The binder covered a loop-rich surface of a NUDIX family hydrolase from Mycobacteriales, where exposed aromatic and basic side chains surround a patch of small, mostly nonpolar residues. All structures and changes in binding were predicted by computer, not measured at the bench.

Target sequence: MDEVVQRVAAYQPRSLPPDGMRAATALVLCAEPEPLFVVIRRATRHGDPWSGHAALPGGRCDKSDVDAAATARRETHEEIGLIVGEPVGQLDDIGGRFHKGVVTPVVFQISRAQPLHPDPREVAAAHWVPLSLLEDPKRRTRHPHRKIGPWPAWDYQTGDVPPLDSLIIWGLTHRILSNFLDVIDPAR

Starting minibinder, 65 residues: SDEDEEDLRRLRRRLRRLGLSEREIEIFIDFVKDDPEYVKALANEFSDEELEEHVFWFFVQVLPQ

Computed backbone of the complex, before any changes:
């Protein structure tokens, strides 16, 4: 974990111009009991196409947020009850292809995995996921989306009793985690 | 249905007022048009701020650059 944190802290992220909506996400890492990161399952909402999808904690910047880290920290606490401190660093800004707006991923570290307390209005479930998932070829898959087409993904299997539920990490979350992997292991 | 088509027309007007280009509107409409309940919510139920957020997350989630 120390080397991961050092590489993120030294990384010079690509910044996009401030234009349109601003949002931030939190990549929250811990070292104990093993290298883990947080993923949520979005709550089911009527008419929301992203219901039940994997995401990182995060949301829109509001007027009280002094920077992206403040947004990511506030959203993490609101959504899953987790308190994080100062950021380790940032990953690359992500913008929409045809629409204005920017998402800034912010990396945090805590020493030990804490219990997560999902707010059921926004979050159906929250998980500490092993970083080793991202290196396991057996967890690589593709997310079949009827409109968007197949997308590279990781399959995190949740629950205690087979058959386990899958939480498919794809789209924006997959892109953020791919940037993270490039930062911590540039030779990969 | 006639109600579904009216909802799509209303949604197009809302997106135009929010400042989306005609290209952005067509991309977004193509994504949502097969989900009439979502279209109904986008057209009639969400505030302008909520609608803008749904549009933002769609373009970031599915068309990243």
């Amino acid at each position: 974990m120390d080397e991961v944190v050092q590489r993120v802290a030294a990384y010079q992220p690509r910044s996009l111009p401030p234009d349109g909506m601003r949002a931030a996400t939190a990549l929250v890492l811990c070292a104990e009991p093993e290298p883990l990161f947080v993923v949520i399952r979005r709550a089911t909402r009527h008419g929301d196409p992203w219901s039940g999808h994997a995401a990182l904690p995060g949301g829109r910047c509001d007027k009280s947020d002094v920077d992206a880290a403040a947004t990511a920290r506030r959203e993490t606490h609101e959504e899953i009850g987790l308190i994080v401190g100062e950021p380790v660093g940032q990953l690359d800004d992500i913008g929409g292809r045809f629409h204005k707006g920017v998402v800034t991923p912010v990396v945090f570290q805590i020493s030990r995995a804490q219990p997560l307390h999902p707010d059921p209005r926004e979050v159906a479930a929250a998980h500490w996921v092993p970083l080793s998932l991202l290196e396991d070829p057996k967890r690589r898959t593709r997310h079949p989306h009827r409109k968007i087409g197949p997308w590279p993904a990781w399959d995190y299997q949740t629950g205690d009793v087979p058959p386990l539920d899958s939480l498919i990490i794809w789209g924006l979350t997959h892109r953020i985690l791919s940037n993270f992997l490039d930062v911590i292991d540039p030779a990969r | 249905s006639d109600e579904d088509e009216e909802d799509l027309r209303r949604l197009r007007r809302r997106l135009r007022r929010l400042g989306l280009s005609e290209r952005e509107i067509e991309i977004f409409i193509d994504f949502v048009k097969d989900d009439p309940e979502y279209v109904k919510a986008l057209a009639n139920e969400f505030s302008d701020e909520e609608l803008e957020e749904h549009v933002f997350w769609f373009f970031v989630q599915v068309l990243p650059q």

The binder's fourth helix lay across target A23, V103 and L172, while its second helix reached target F98 and H99 on one side and P49, W50 and K147 on the other. Each variant was made from the best design so far, called the parent, and compared with it. Substitutions always refer to the binder.

The first variant, F46M+P64S, changed two loop residues: F46 had no steady contact with the target, and P64 rested against target W151 and R175. Predicted binding was about the same. S64 made a backbone hydrogen bond with target R175 and the binder's Q65 picked up target W151, perhaps offsetting the lost proline packing. The starting design remained the parent.

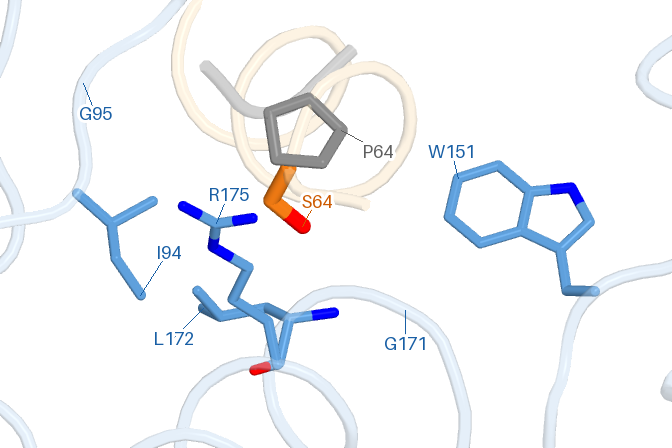
P64S is shown near target W151, L172 and R175, with the old side chain in gray, the new one in orange and target residues in blue. Throughout, dashed lines are the polar contacts of just the one model drawn; the text goes by what most predictions agree on, which may be fewer bonds.

F31E put a carboxylate in the second helix, in place of a ring that lay against target P49 and W50. The variant scored level with the parent and was not kept. E31 formed a salt bridge and a backbone hydrogen bond with target R146, apparently an even trade of nonpolar contact for polar.

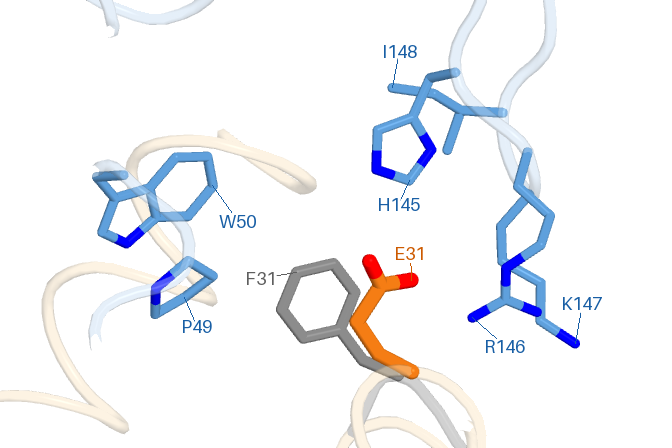
F31E is shown with target P49, W50 and R146.

In the third helix, V39I lengthened a side chain that had no regular partner on the target. Computed binding hardly moved. Isoleucine found no partner either, as might be expected of a conservative change away from the interface.

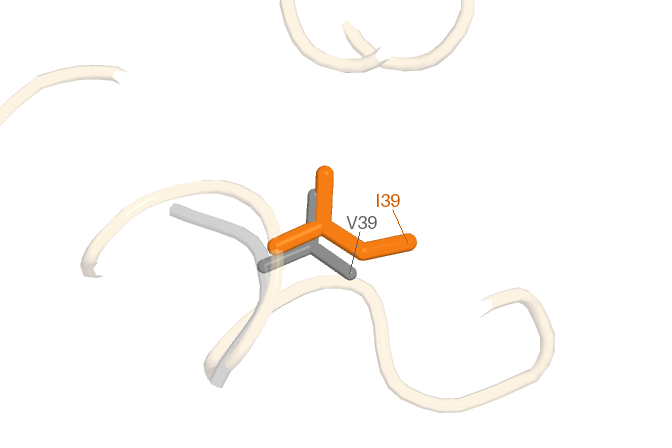
V39I is shown with no target residue close enough to be drawn.

F31R+D34L replaced both the ring beside target P49 and W50 and the aspartate that formed a salt bridge with target K147. In silico, the pair performed much like the parent. R31 only grazed target P49, and L34 made no lasting contact. The contacts do not explain why these losses were tolerated.

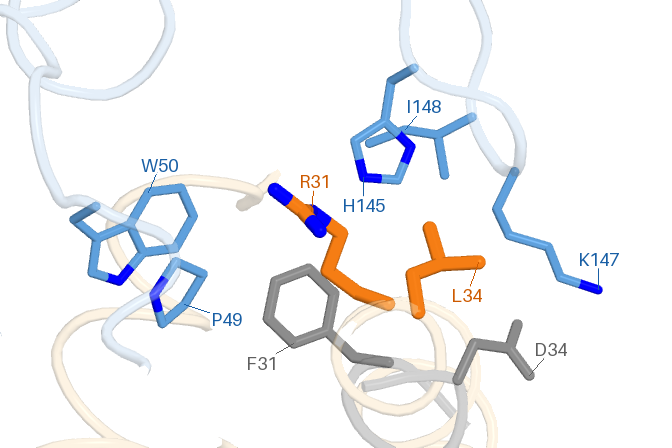
F31R+D34L is shown with target P49, W50 and K147.

D34Q+F58G removed the same bridge to target K147, along with a fourth-helix ring that just brushed target W50. Predicted binding was weaker, and the binder could not be placed reliably on the target. Since D34 had been replaced before without evident cost, glycine may have destabilized the helix, but neither substitution was tested alone.

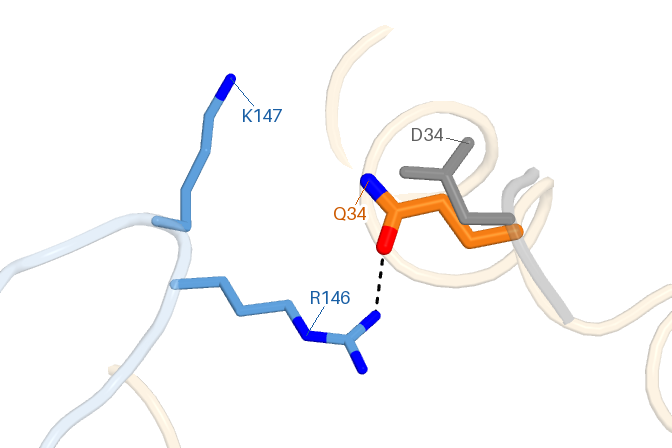
D34Q is shown with target R146 and K147.

E53Y introduced an aromatic ring where a fourth-helix glutamate leaned on target M21 and R60. It was expected neither to help nor to hurt. Tyrosine met the same residues, suggesting that either side chain could cover this spot.

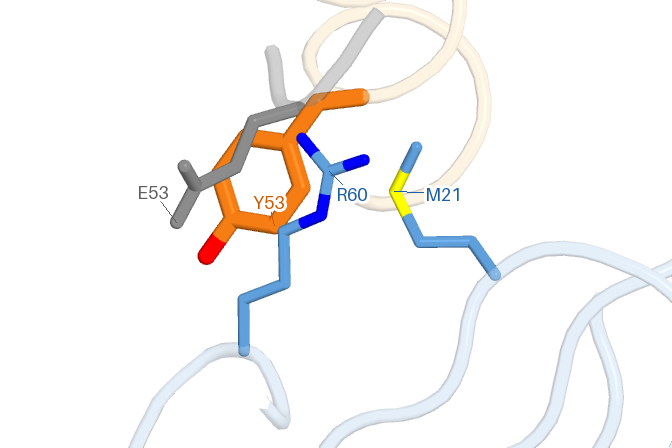
E53Y is shown with target M21 and R60.

F31N+Q61H altered two neighbors of target W50. F31 also touched target P49, while Q61 lay against target W170 and hydrogen-bonded to the backbone of target L172. The variant underperformed in silico and gave no trustworthy binding arrangement. The earlier tolerance at position 31 casts suspicion on the loss of glutamine, although the two effects cannot be separated.

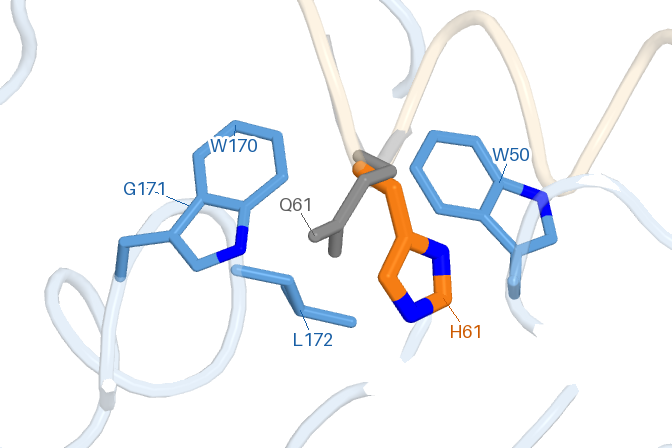
Q61H is shown with target W50, W170 and L172.

F56D swapped a large fourth-helix ring, seated against target M21, A23 and G101 through V103, for a short acidic group. Computed binding stayed about level, and the starting design was still the parent. The binder shifted, however, and D56 hydrogen-bonded to the target backbone from R97 through G101. Loop backbone amides can cradle a carboxylate, which probably made up for the lost packing. Similar outcomes can thus hide different interfaces.

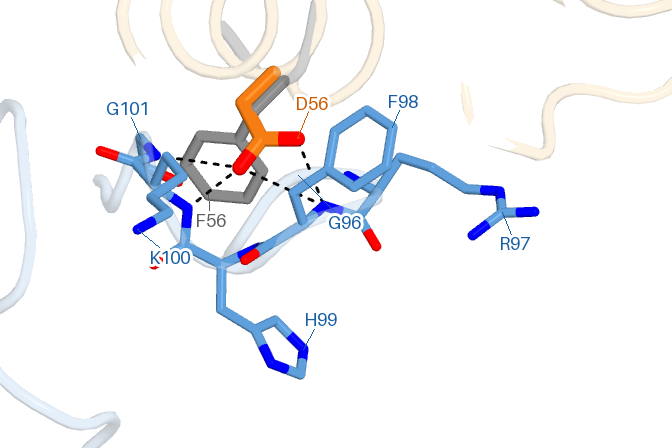
F56D is shown with the target loop from G96 to G101, the old binder laid onto the new pose.

Just beyond the fourth helix, L63F replaced a leucine that touched target R97 and F98. Predicted binding was far stronger, and this variant became the parent. F63 rested against target F98, and its backbone hydrogen-bonded to that of target R97. The ring may have suited its aromatic neighbor better while settling the two main chains together.

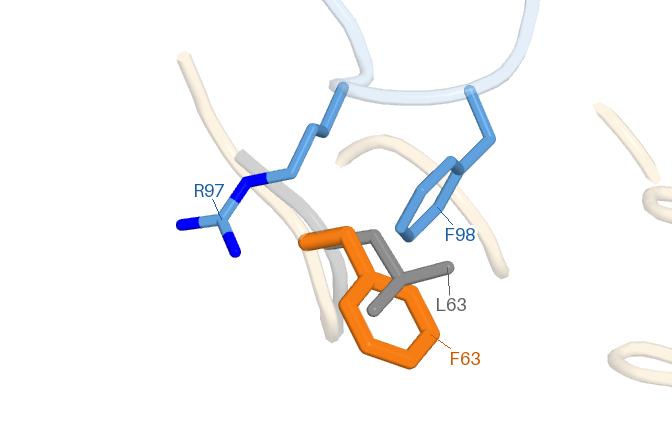
L63F is shown with target R97 and F98.

On this background, D30Q+F56M changed an aspartate that had a backbone hydrogen bond with target K147, and the ring spanning target M21, A23 and G101 through V103. The variant scored below the parent. Q30 scarcely reached target K147, while M56 kept some of the ring's contacts and added target H99 but missed both valines. Either loss could have been responsible.

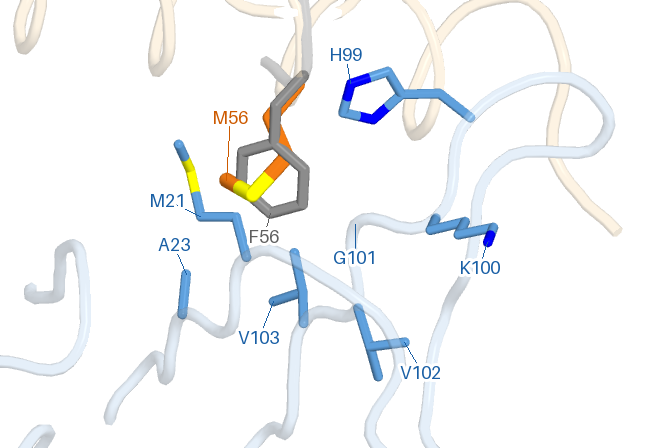
F56M is shown with target M21, A23 and H99 through V103.

V60M extended a fourth-helix side chain that sat against target V103 and L172. Computed binding went up, and the substitution joined L63F in the parent. Methionine retained those contacts and also reached target I94, G95 and V102. Its long, flexible chain probably filled nonpolar space that valine had left open.

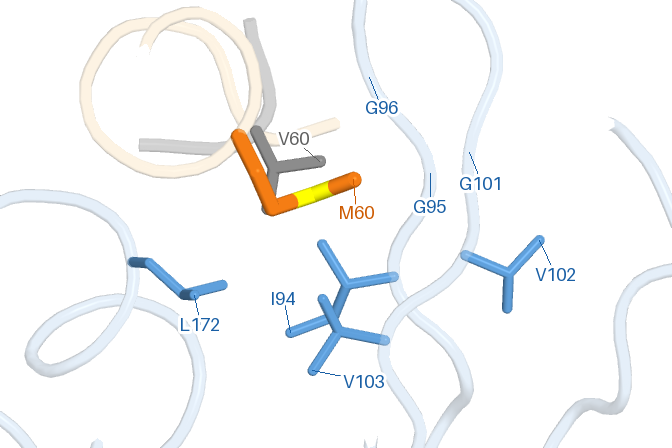
V60M is shown with target I94, G95, V102, V103 and L172.

D35F+F46H changed two binder loop residues, of which D35 skimmed target G47 and F46 had no consistent target contact. The pair outperformed the parent in silico, and both were carried forward. F35 lay against target P49, whereas the binder's H46 still had no steady partner. Aromatic rings pair well with proline, making F35 a plausible cause, but no variant isolated it.

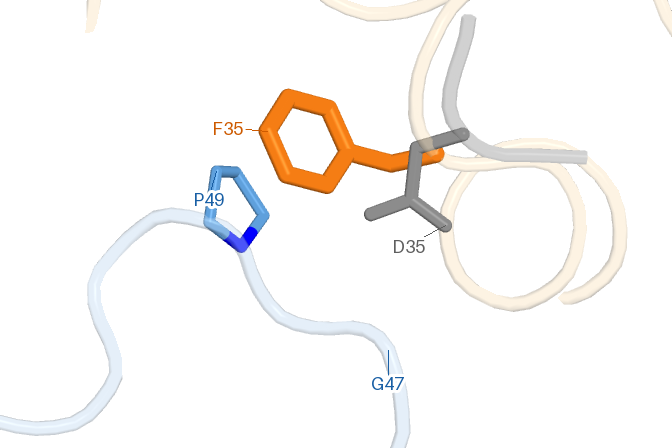
D35F is shown with target G47 and P49.

E24Q neutralized a second-helix glutamate that touched target H99 and hydrogen-bonded to it. The change was expected to hurt. Q24 bonded to the backbone of target F98 instead, and the binder's L20 and R23 lost their contacts with this loop. Because glutamine is nearly the same size, the carboxylate itself seems to have mattered.

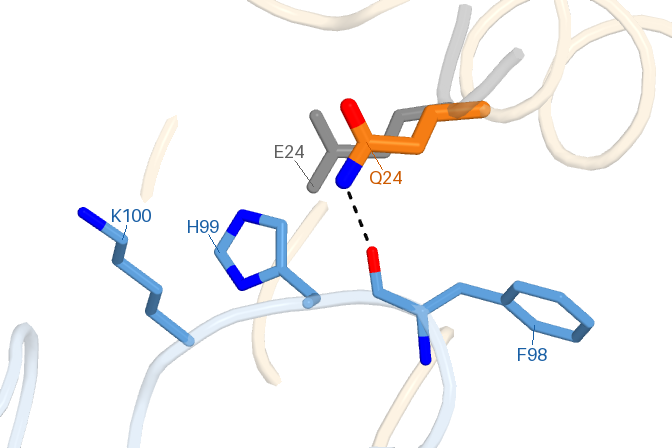
E24Q is shown with target F98, H99 and K100.

M60E placed a charge where methionine nestled among target I94 through G96, G101 through V103, and L172. Computed binding went down sharply. Glutamate made only glancing contacts, and the binder's E24 and I27 lost hold of target H99 and F98, respectively. A carboxylate is costly to strip of water, and this largely nonpolar site probably offered little in return.

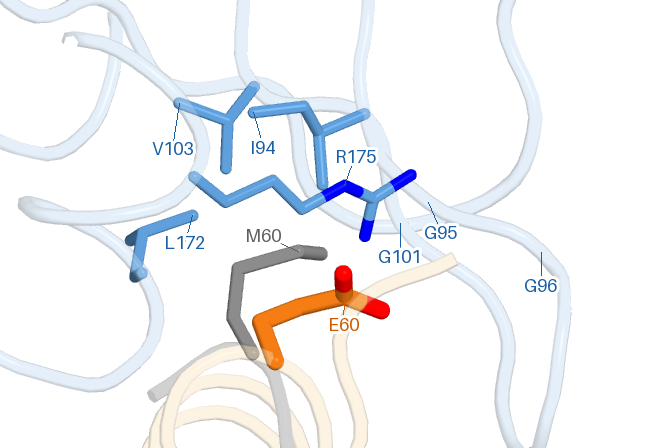
M60E is shown with target I94, G95, V103, L172 and R175.

E24V exchanged the hydrogen-bonding partner of target H99 for a small nonpolar residue. Predicted binding was weaker than the parent's. Valine touched target F98, but contact with target H99 disappeared both here and at the binder's L20. As with glutamine, the likely cost was losing the histidine.

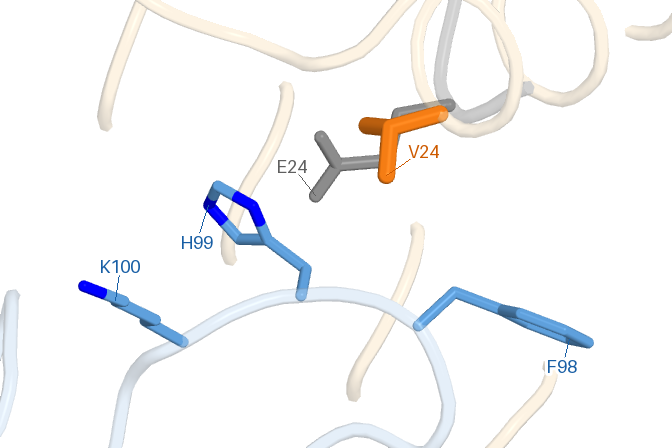
E24V is shown with target F98, H99 and K100.

F63H put a smaller, more polar ring at the position that lay against target F98 and shared a backbone hydrogen bond with target R97. It scored below the parent. Histidine preserved both interactions, although the binder's P64 lost contact with target L172. The backbone bond alone therefore seemed insufficient to explain phenylalanine's advantage, which may also depend on its broad hydrophobic face.

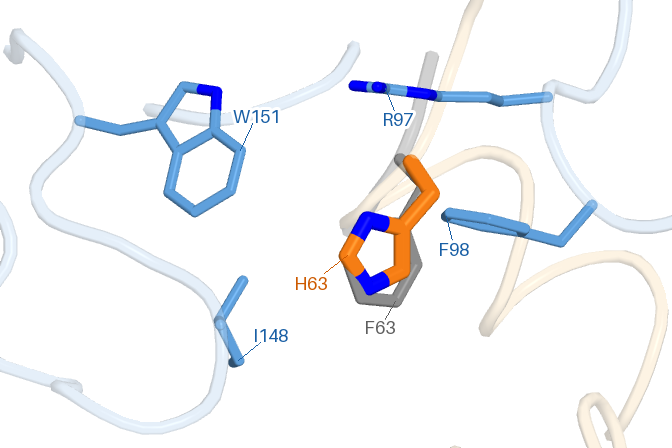
F63H is shown with target R97, F98, I148 and W151.

In the third helix, E37L replaced a glutamate that touched target H46 and hydrogen-bonded to it. Predicted binding was essentially unchanged, so the parent was retained. Leucine kept the contact without the hydrogen bond, suggesting that the bond contributed little.

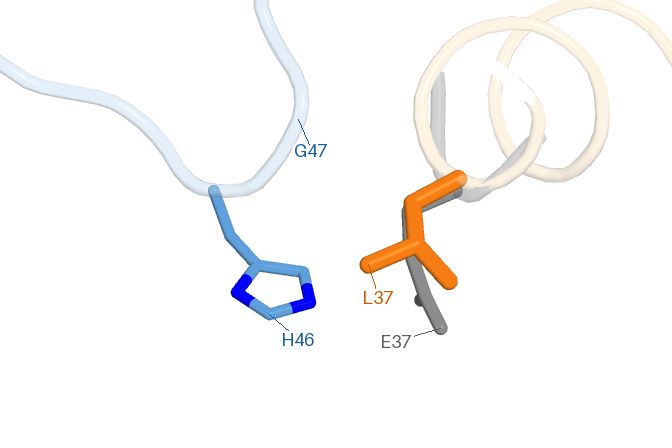
E37L is shown with target H46 and G47.

E37K reversed the charge of the same glutamate beside target H46. The variant roughly matched the parent in silico. Lysine hardly met the histidine, so this contact appeared dispensable, unlike the similar pairing of binder E24 with target H99.

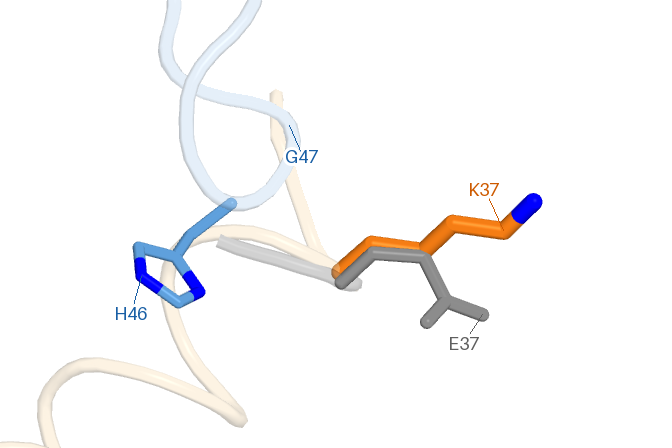
E37K is shown with target H46 and G47.

The best design overall was D35F+F46H+V60M+L63F, with predicted binding far stronger than that of the start and a confidently modelled interface.

Final sequence: SDEDEEDLRRLRRRLRRLGLSEREIEIFIDFVKDFPEYVKALANEHSDEELEEHVFWFFMQVFPQ

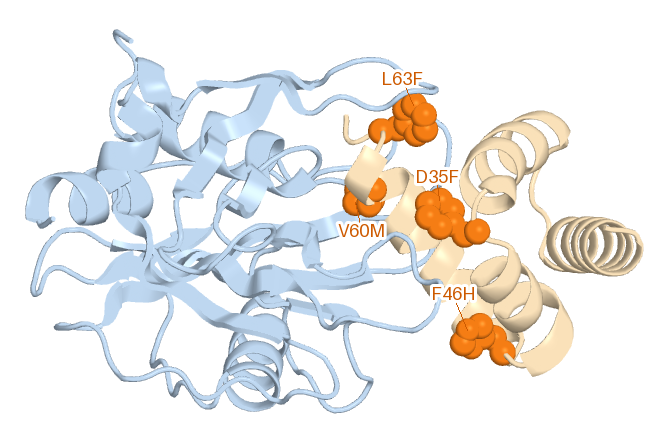
The final complex is shown with the target in pale blue, the binder in pale orange and the side chains that differ from the start as orange spheres.

Against this target, the predictions favored a binder that held the target stretch from I94 to V103 with well-fitted nonpolar groups and a specific polar contact. The clearest preferences were phenylalanine at binder position 63 against target F98, methionine at 60 among target I94, V103 and L172, and glutamate at 24 facing target H99. Phenylalanine at 35, beside target P49, was favored together with histidine at binder position 46. Paired substitutions gave more tentative support for keeping the binder's D30, F56, F58 and Q61, although aspartate at 56 was tolerated in the starting design with a shift in pose.

Binder positions 31, 34, 37, 39, 53 and 64 each accepted at least one replacement with no predicted gain. The changes to avoid, by these predictions, were a negative charge at 60 above all, a smaller or more polar side chain at 63, and loss of the carboxylate at 24.